# Nanobody variants against Klebsiella PilZ

The target was the pilus assembly protein PilZ from Klebsiella. The site was a surface of strands, with adjoining loops and a helical edge, that mixed hydrophobic and charged side chains.

Target sequence: MQVVQRRRDPRFRLRHEHDFYCRGRHKNGENYLFDIKDISDGGCALMTRTPNLKFLSHNALLKNAVLMLAEYGEITIDLVVKNVIVITLDDANEESESYYQISCQFKFRHLDDQRRIEKILLDLILEAKRKKRI

Starting nanobody (VHH) sequence: EVQLLESGGGLVQPGGSLRLSCAASGFPFKYRVMSWVRQAPGKGPEWVSAISGDSGFTDYADSVKGRFTISRDNSKNTLYLQMNSLRAEDTAVYYCAKTSFAGSPYPKYRGQGTLVTVSS

This is the structural model for those sequences.
Amino acid sequence: MQVVQRRRDPRFRLRHEHDFYCRGRHKNGENYLFDIKDISDGGCALMTRTPNLKFLSHNALLKNAVLMLAEYGEITIDLVVKNVIVITLDDANEESESYYQISCQFKFRHLDDQRRIEKILLDLILEAKRKKRI
Amino acid sequence: EVQLLESGGGLVQPGGSLRLSCAASGFPFKYRVMSWVRQAPGKGPEWVSAISGDSGFTDYADSVKGRFTISRDNSKNTLYLQMNSLRAEDTAVYYCAKTSFAGSPYPKYRGQGTLVTVSS
Repeated sequence: MQVVQRRRDPRFRLRHEHDFYCRGRHKNGENYLFDIKDISDGGCALMTRTPNLKFLSHNALLKNAVLMLAEYGEITIDLVVKNVIVITLDDANEESESYYQISCQFKFRHLDDQRRIEKILLDLILEAKRKKRI
Repeated sequence: EVQLLESGGGLVQPGGSLRLSCAASGFPFKYRVMSWVRQAPGKGPEWVSAISGDSGFTDYADSVKGRFTISRDNSKNTLYLQMNSLRAEDTAVYYCAKTSFAGSPYPKYRGQGTLVTVSS
């Protein structure tokens, strides 16, 4: 039975001040570190300049990835890669910067981790609303 | 406001060692991936090394692996780069950086840099 991601908690776009990233070690021995671009209760988008495409194919499993969520702590979770696309950012100074966006679904080992992510998302949303009112 | 101040550069003979420091302020340093980027005269910037906030992940450019060690002291908001077995091609201005993603040679925030000159 495939888990269907809910629509009620859409993706939260992270800013520079959030400093969230994902690190881990692939079974082929390669370590990786990806920045987290956005996060929802069911998944995240990761960023890297130089992905190893051998382990980022559709439905690839990144076991024991660690989400480093700054003051919220860390969560060890499995990620299922759903899509990898190239995004090019054009700078006014002619510096073209390209990165790969890796869309992932969470595969929760424990219900507590899902609840933690849901709570973190609510806190992020509330904090963003407070900044907007002030 | 993010502030980064590099120090420890200087003139050193080939085979020598230097330790660079970077004092950081204006952001929660301990959560941030930090990096070193260098720029040799007349060349584009080159990413050198990165370290995760918990020091659990480090990575290095192939050109410096085995010779350079990145580290951090979160209690002092300080990033370090230990450079051993220095070569003439290591001559560059070294920048401490707070980047938007690891491996980018184009950091959003960097300091003014510290010059390392490796010369006989």

Every structure described here was computed, and every gain, loss or lack of change in binding was an estimate rather than a measurement. Numbering runs sequentially along each chain and follows no antibody scheme.

In the starting model, CDR1 met target D19, Y21, L33, A70 and E71, while CDR2 covered the strands around Y21, R23 and N31 to L33. CDR3 reached target H16, D35, M47, R49 and E97. Each mutant was built on and compared with the current lead, initially the starting nanobody.

## G56V/Y106R

G56V/Y106R was predicted to bind far better than the start. In CDR2, valine rested against target R23, which glycine had only grazed. In CDR3, a tyrosine that skimmed target R49 and E95 became an arginine that formed salt bridges with D91 and E97 and hydrogen-bonded to the E95 backbone. Binder K98 also gained a salt bridge to target D19. Added nonpolar contact and complementary charge may both have helped, and the pair was carried forward as the current lead.

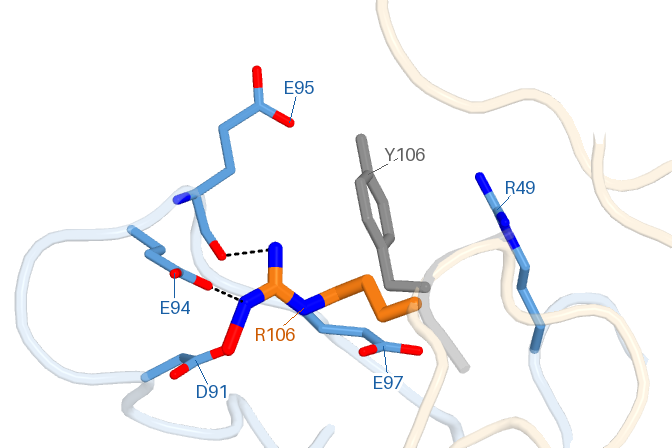
Y106R near target R49, D91, E95 and E97, with the old side chain in gray, the new one in orange and target residues in blue. Dashes in these pictures mark polar contacts in a single prediction; a bond that most other predictions lack is treated as absent in the text.

## Y31T/S104D

Predicted binding was far worse with Y31T/S104D. In the current lead, CDR1 Y31 lay against target A70 and E71, and CDR3 S104 hydrogen-bonded to target E97. The mutant could not be placed reliably, so its contacts were unknown. Threonine offers less surface than tyrosine, and aspartate might repel E97, but the two effects were not separated.

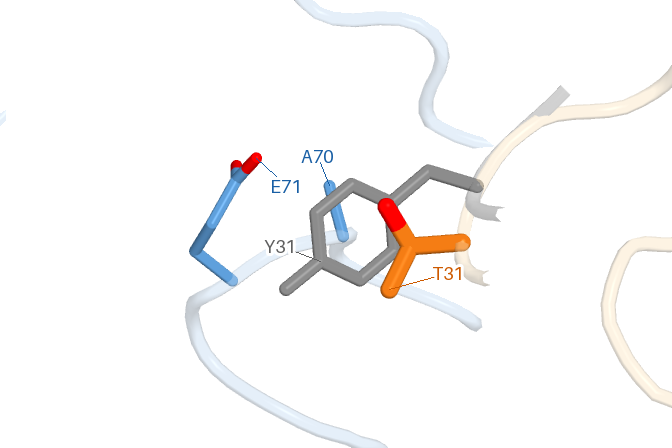
Y31T beside target A70 and E71.

## R32Y/V56G

The R32Y/V56G mutant was predicted to bind far worse. Tyrosine at CDR1 position 32 touched target D19 and A70 but lacked arginine's salt bridge to D19, while glycine in CDR2 gave up valine's contact with target R23. Binder F101 and S104 also lost their hold on target E97, suggesting that the disturbance spread to CDR3.

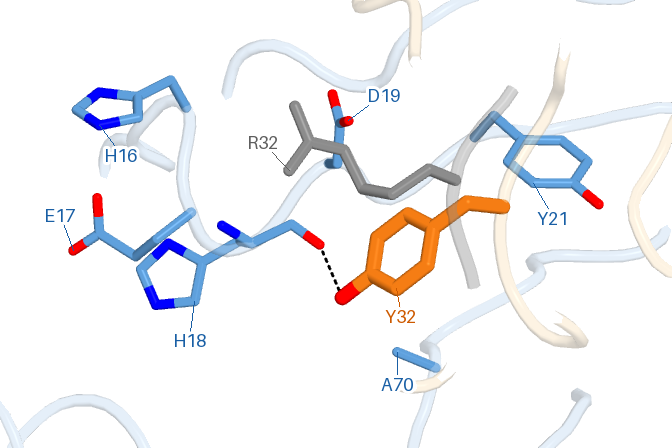
R32Y among target H16, D19, Y21 and A70.

## R32H/D54S

With R32H/D54S, the nanobody was expected to bind far worse. The swaps removed the charged groups that paired CDR1 R32 with target D19 and CDR2 D54 with target R23. Lost charge pairing was a possible cause, although no dependable model of the complex was available to check this.

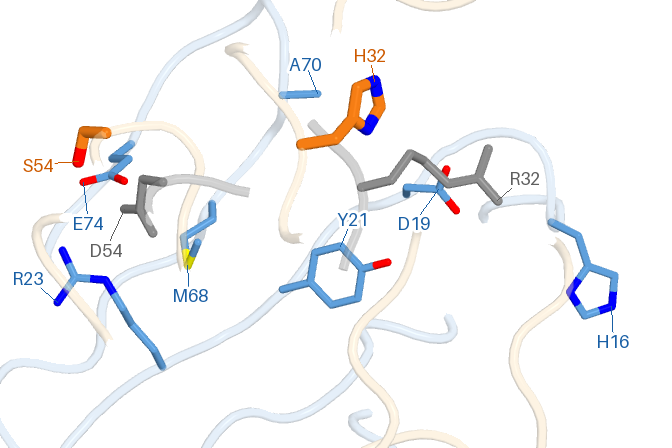
R32H and D54S with target D19, Y21, R23 and M68.

## F101Y

F101Y was predicted to bind worse. The CDR3 phenylalanine had nestled among target D35, M47, T48, R49, E97 and Y99, whereas tyrosine only brushed D35 and M47. Binder S104 also lost its hydrogen bond to target E97. The added hydroxyl probably made the ring too long or too polar for this pocket.

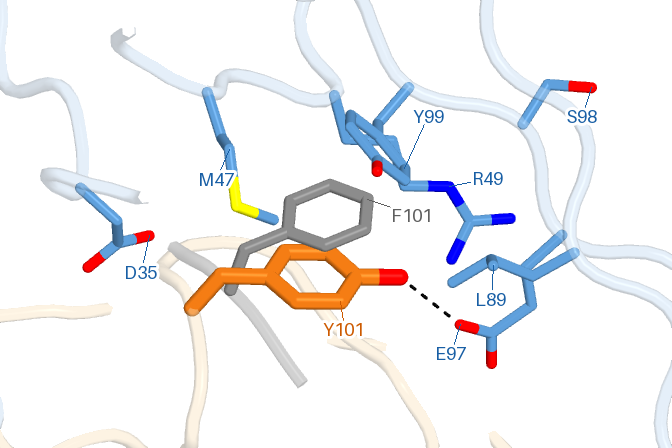
F101Y with target D35, M47, R49, E97 and Y99.

## D54L/V56T

D54L/V56T gave far worse predicted binding. Both CDR2 positions had engaged target R23, D54 through a salt bridge and V56 through close packing. Leucine cannot pair with a charge, and threonine makes a valine-shaped side chain more polar. Either might have mattered, but the mutant's placement was too uncertain to interpret.

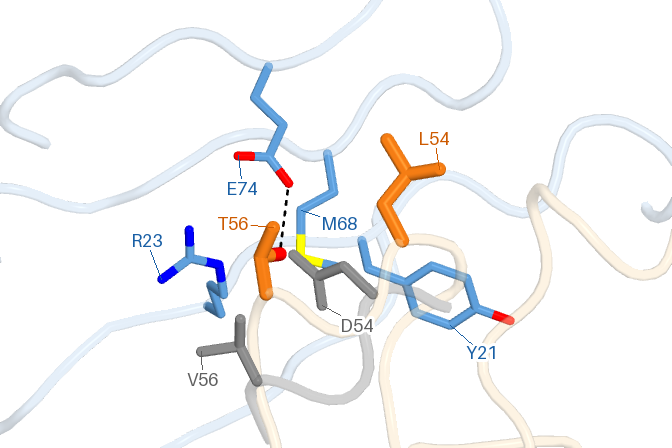
D54L and V56T near target Y21, R23, M68 and E74.

## V56A/F101Y

Combining V56A with F101Y gave a mutant predicted to bind worse. Alanine in CDR2 kept the contact with target R23. Tyrosine in CDR3 lay against target D35, M47 and R49 but lacked phenylalanine's contacts with T48, E97 and Y99. Because F101Y alone had a similar outcome, it probably accounted for most of the decline.

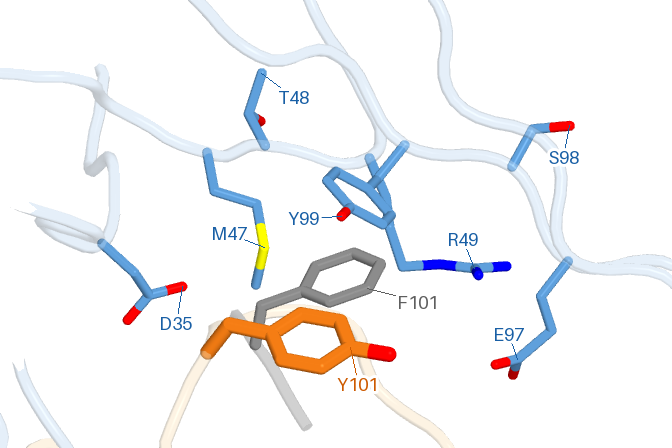
F101Y among target D35, M47, T48, R49 and Y99.

## Y109V

Y109V left predicted binding about the same. This CDR3 tyrosine had only grazed target H16, and valine made no lasting contact with the target. The position appeared to contribute little in this background, and the swap was not kept.

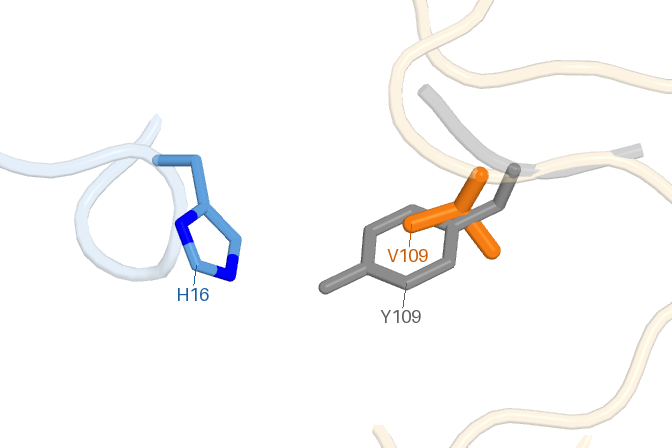
Y109V next to target H16.

## Y31H

The Y31H mutant was predicted to bind about as well as the current lead. Histidine in CDR1 lay against target A70 and E71 just as tyrosine had, suggesting that either flat ring could cover this patch. Tyrosine was retained.

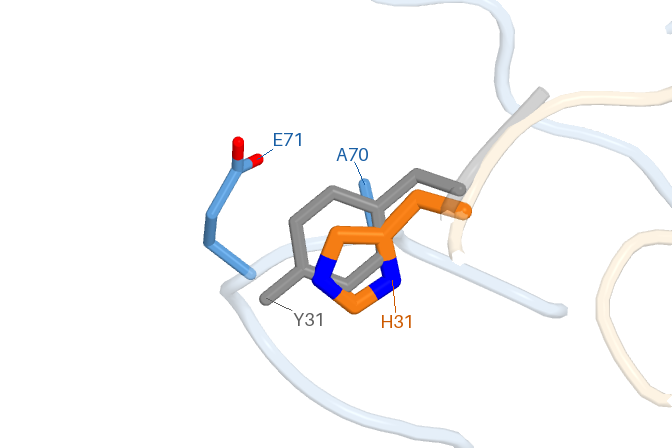
Y31H alongside target A70 and E71.

## G53A

G53A was expected to bind worse. The backbone hydrogen bond from this CDR2 position to target Y21 survived, so the local contacts did not explain the result. Farther away, binder F101 lost contact with target M47, and binder G103 lost its backbone hydrogen bond to target R49. The added methyl group may have shifted how the nanobody sat.

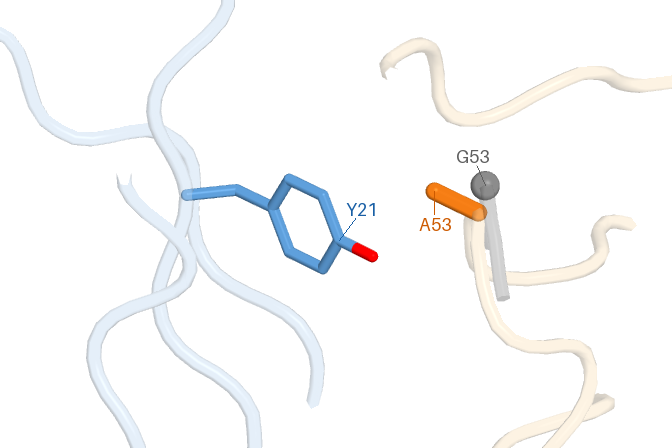
G53A beside target Y21.

## S52W/F101L

For S52W/F101L, predicted binding was far worse. CDR2 S52 had sat against target Y21, and CDR3 F101 had occupied the pocket around target M47 and Y99. The mutant yielded no trustworthy bound arrangement. Tryptophan may have crowded Y21, and leucine may have filled the pocket less well than a flat ring, but neither swap was examined alone.

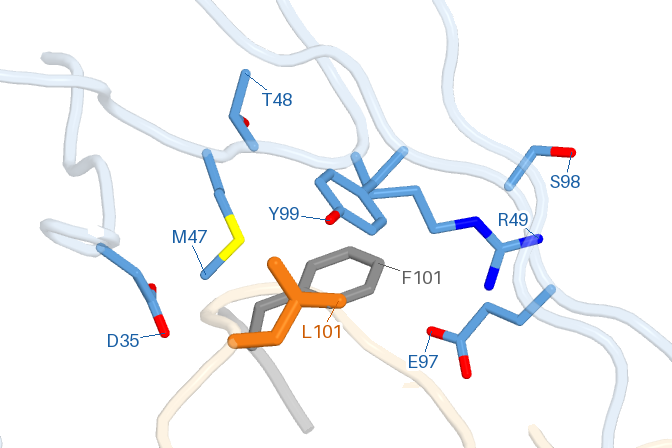
F101L with target D35, M47, R49, E97 and Y99.

## G103R/K108L

G103R/K108L made little difference to predicted binding. In CDR3, position 103 traded a backbone hydrogen bond to target R49 for contact with T50, while leucine at 108 leaned on target H16 as lysine had. The H16 contact therefore did not seem to need a charge, although opposing effects of the swaps could have cancelled. Neither was carried forward.

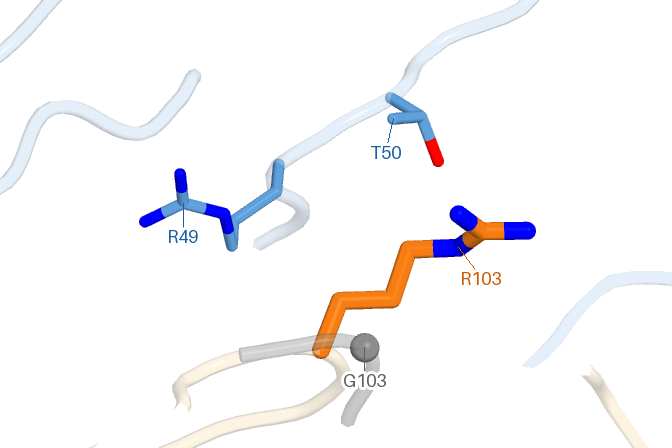
G103R near target R49 and T50.

## R32A

R32A was predicted to bind better and became the current lead. Alanine in CDR1 gave up arginine's salt bridge and scarcely reached target D19. However, binder K98, already paired with D19, gained a hydrogen bond to the target H16 backbone, and binder P105 settled against target R49. A second positive side chain near D19 may have been dispensable, with a small one leaving CDR3 more room. This would also fit the poorer predictions for the double mutants carrying tyrosine or histidine here.

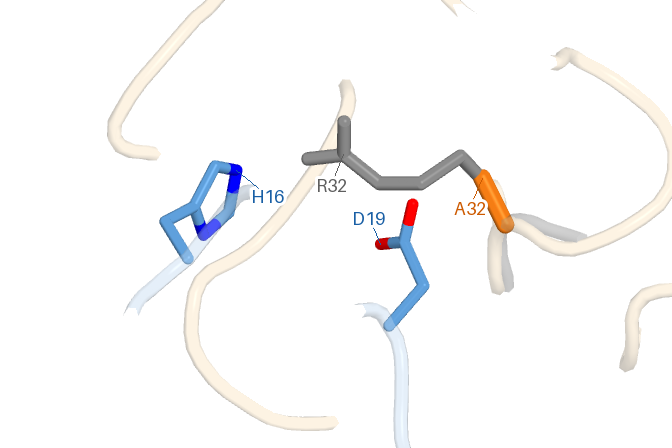
R32A beside target H16 and D19.

## S100R/R106Y

The S100R/R106Y mutant was predicted to bind better. In CDR3, serine 100 had only brushed target D35, whereas arginine formed salt bridges with E94 and E97 and hydrogen-bonded to the E95 backbone. Position 106 returned to tyrosine, exchanging its salt bridge with target E97 for packing against E95 and E97. The acidic stretch thus kept an arginine partner, perhaps better placed, and gained an aromatic neighbour. The swaps were not separated, and both passed into the current lead.

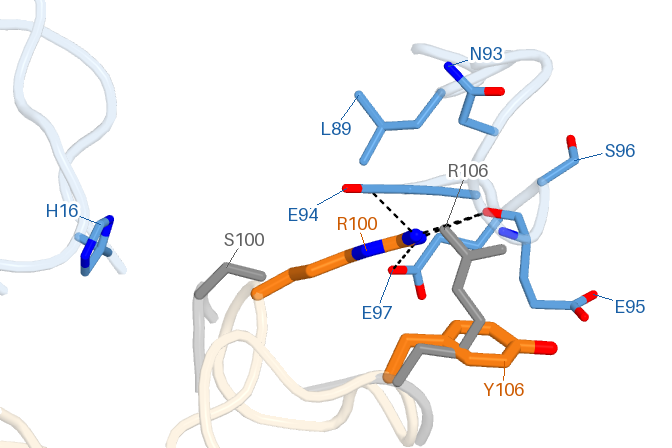
S100R and R106Y with target E94, E95, S96 and E97.

## K98R/S104H

Predicted binding became far worse with K98R/S104H. Like lysine, arginine at CDR3 position 98 paired with target D19 and hydrogen-bonded to H16. Histidine at 104 bonded to target D91, whereas serine had bonded to E97. Binder R100 lost its links to target E95 and E97, and binder F101 also lost contact with E97. Disruption around that glutamate was a likely cause, though either swap could have triggered it.

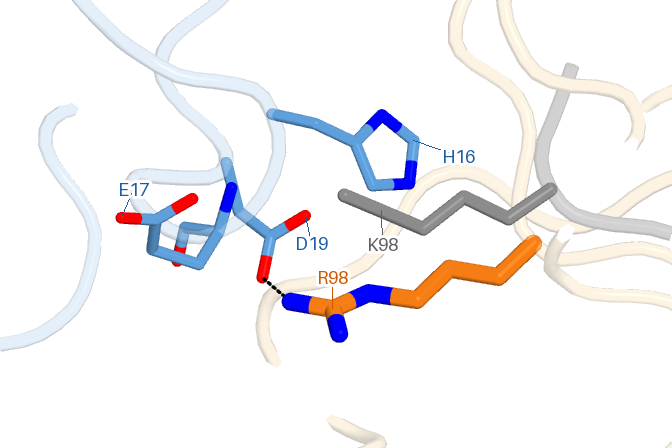
K98R near target H16, E17 and D19.

## F57Y/K98T

F57Y/K98T was predicted to bind far worse. Tyrosine in CDR2 preserved phenylalanine's contacts with target N31, Y32 and L33. Threonine in CDR3, short and uncharged, lost lysine's salt bridge to target D19 and its hydrogen bond to the H16 backbone, although binder K108 picked up a bond to that backbone. The contacts pointed toward K98T, but a cost from F57Y could not be excluded.

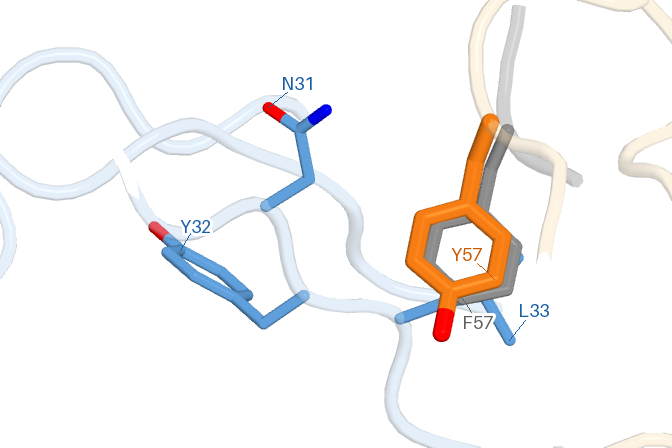
F57Y alongside target N31, Y32 and L33.

## R32A/G56V/S100R and the preferences of the site

The best design overall differed from the start by R32A/G56V/S100R and was predicted to bind far better than it, with a confidently modelled interface.

Final nanobody sequence: EVQLLESGGGLVQPGGSLRLSCAASGFPFKYAVMSWVRQAPGKGPEWVSAISGDSVFTDYADSVKGRFTISRDNSKNTLYLQMNSLRAEDTAVYYCAKTRFAGSPYPKYRGQGTLVTVSS

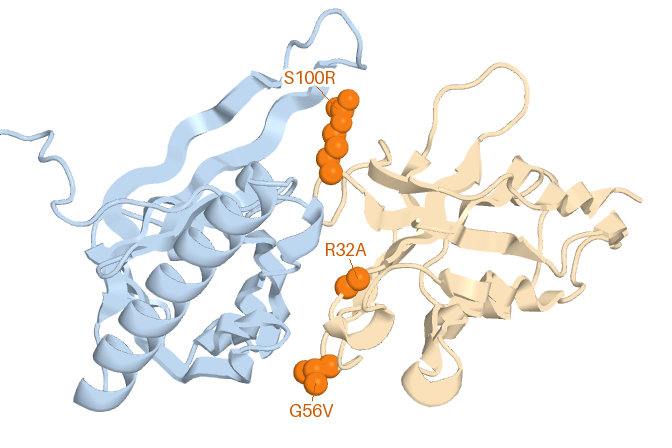
The whole final complex, with PilZ in pale blue, the nanobody in pale orange and the side chains that differ from the start as orange spheres.

The predictions favored a binder that met the target's charges at specific points. Binder K98 paired with target D19, binder R100 with target E94 and E97, and binder D54 with target R23. Target E97 appeared to be a hub, also meeting binder F101, S104 and Y106, and several mutants with weaker predicted binding lost contacts there.

For packing, the predictions favored phenylalanine at binder position 101, in the pocket around target M47 and Y99, and a small nonpolar residue such as valine at 56, against target R23. Binder V33, S52 and G53 covered target Y21, and binder F57 covered target N31 to L33. Alanine was preferred to arginine at binder position 32, while 31 accepted either tyrosine or histidine, and 103, 108 and 109 tolerated the swaps tried.

The clearest things to avoid in the binder, according to the predictions, were an added hydroxyl at 101 and an added methyl at 53. With less certainty, since these swaps came in pairs, the predictions also disfavored bulky rings at 32 or 52, loss of the acid at 54, and replacement of K98 or S104.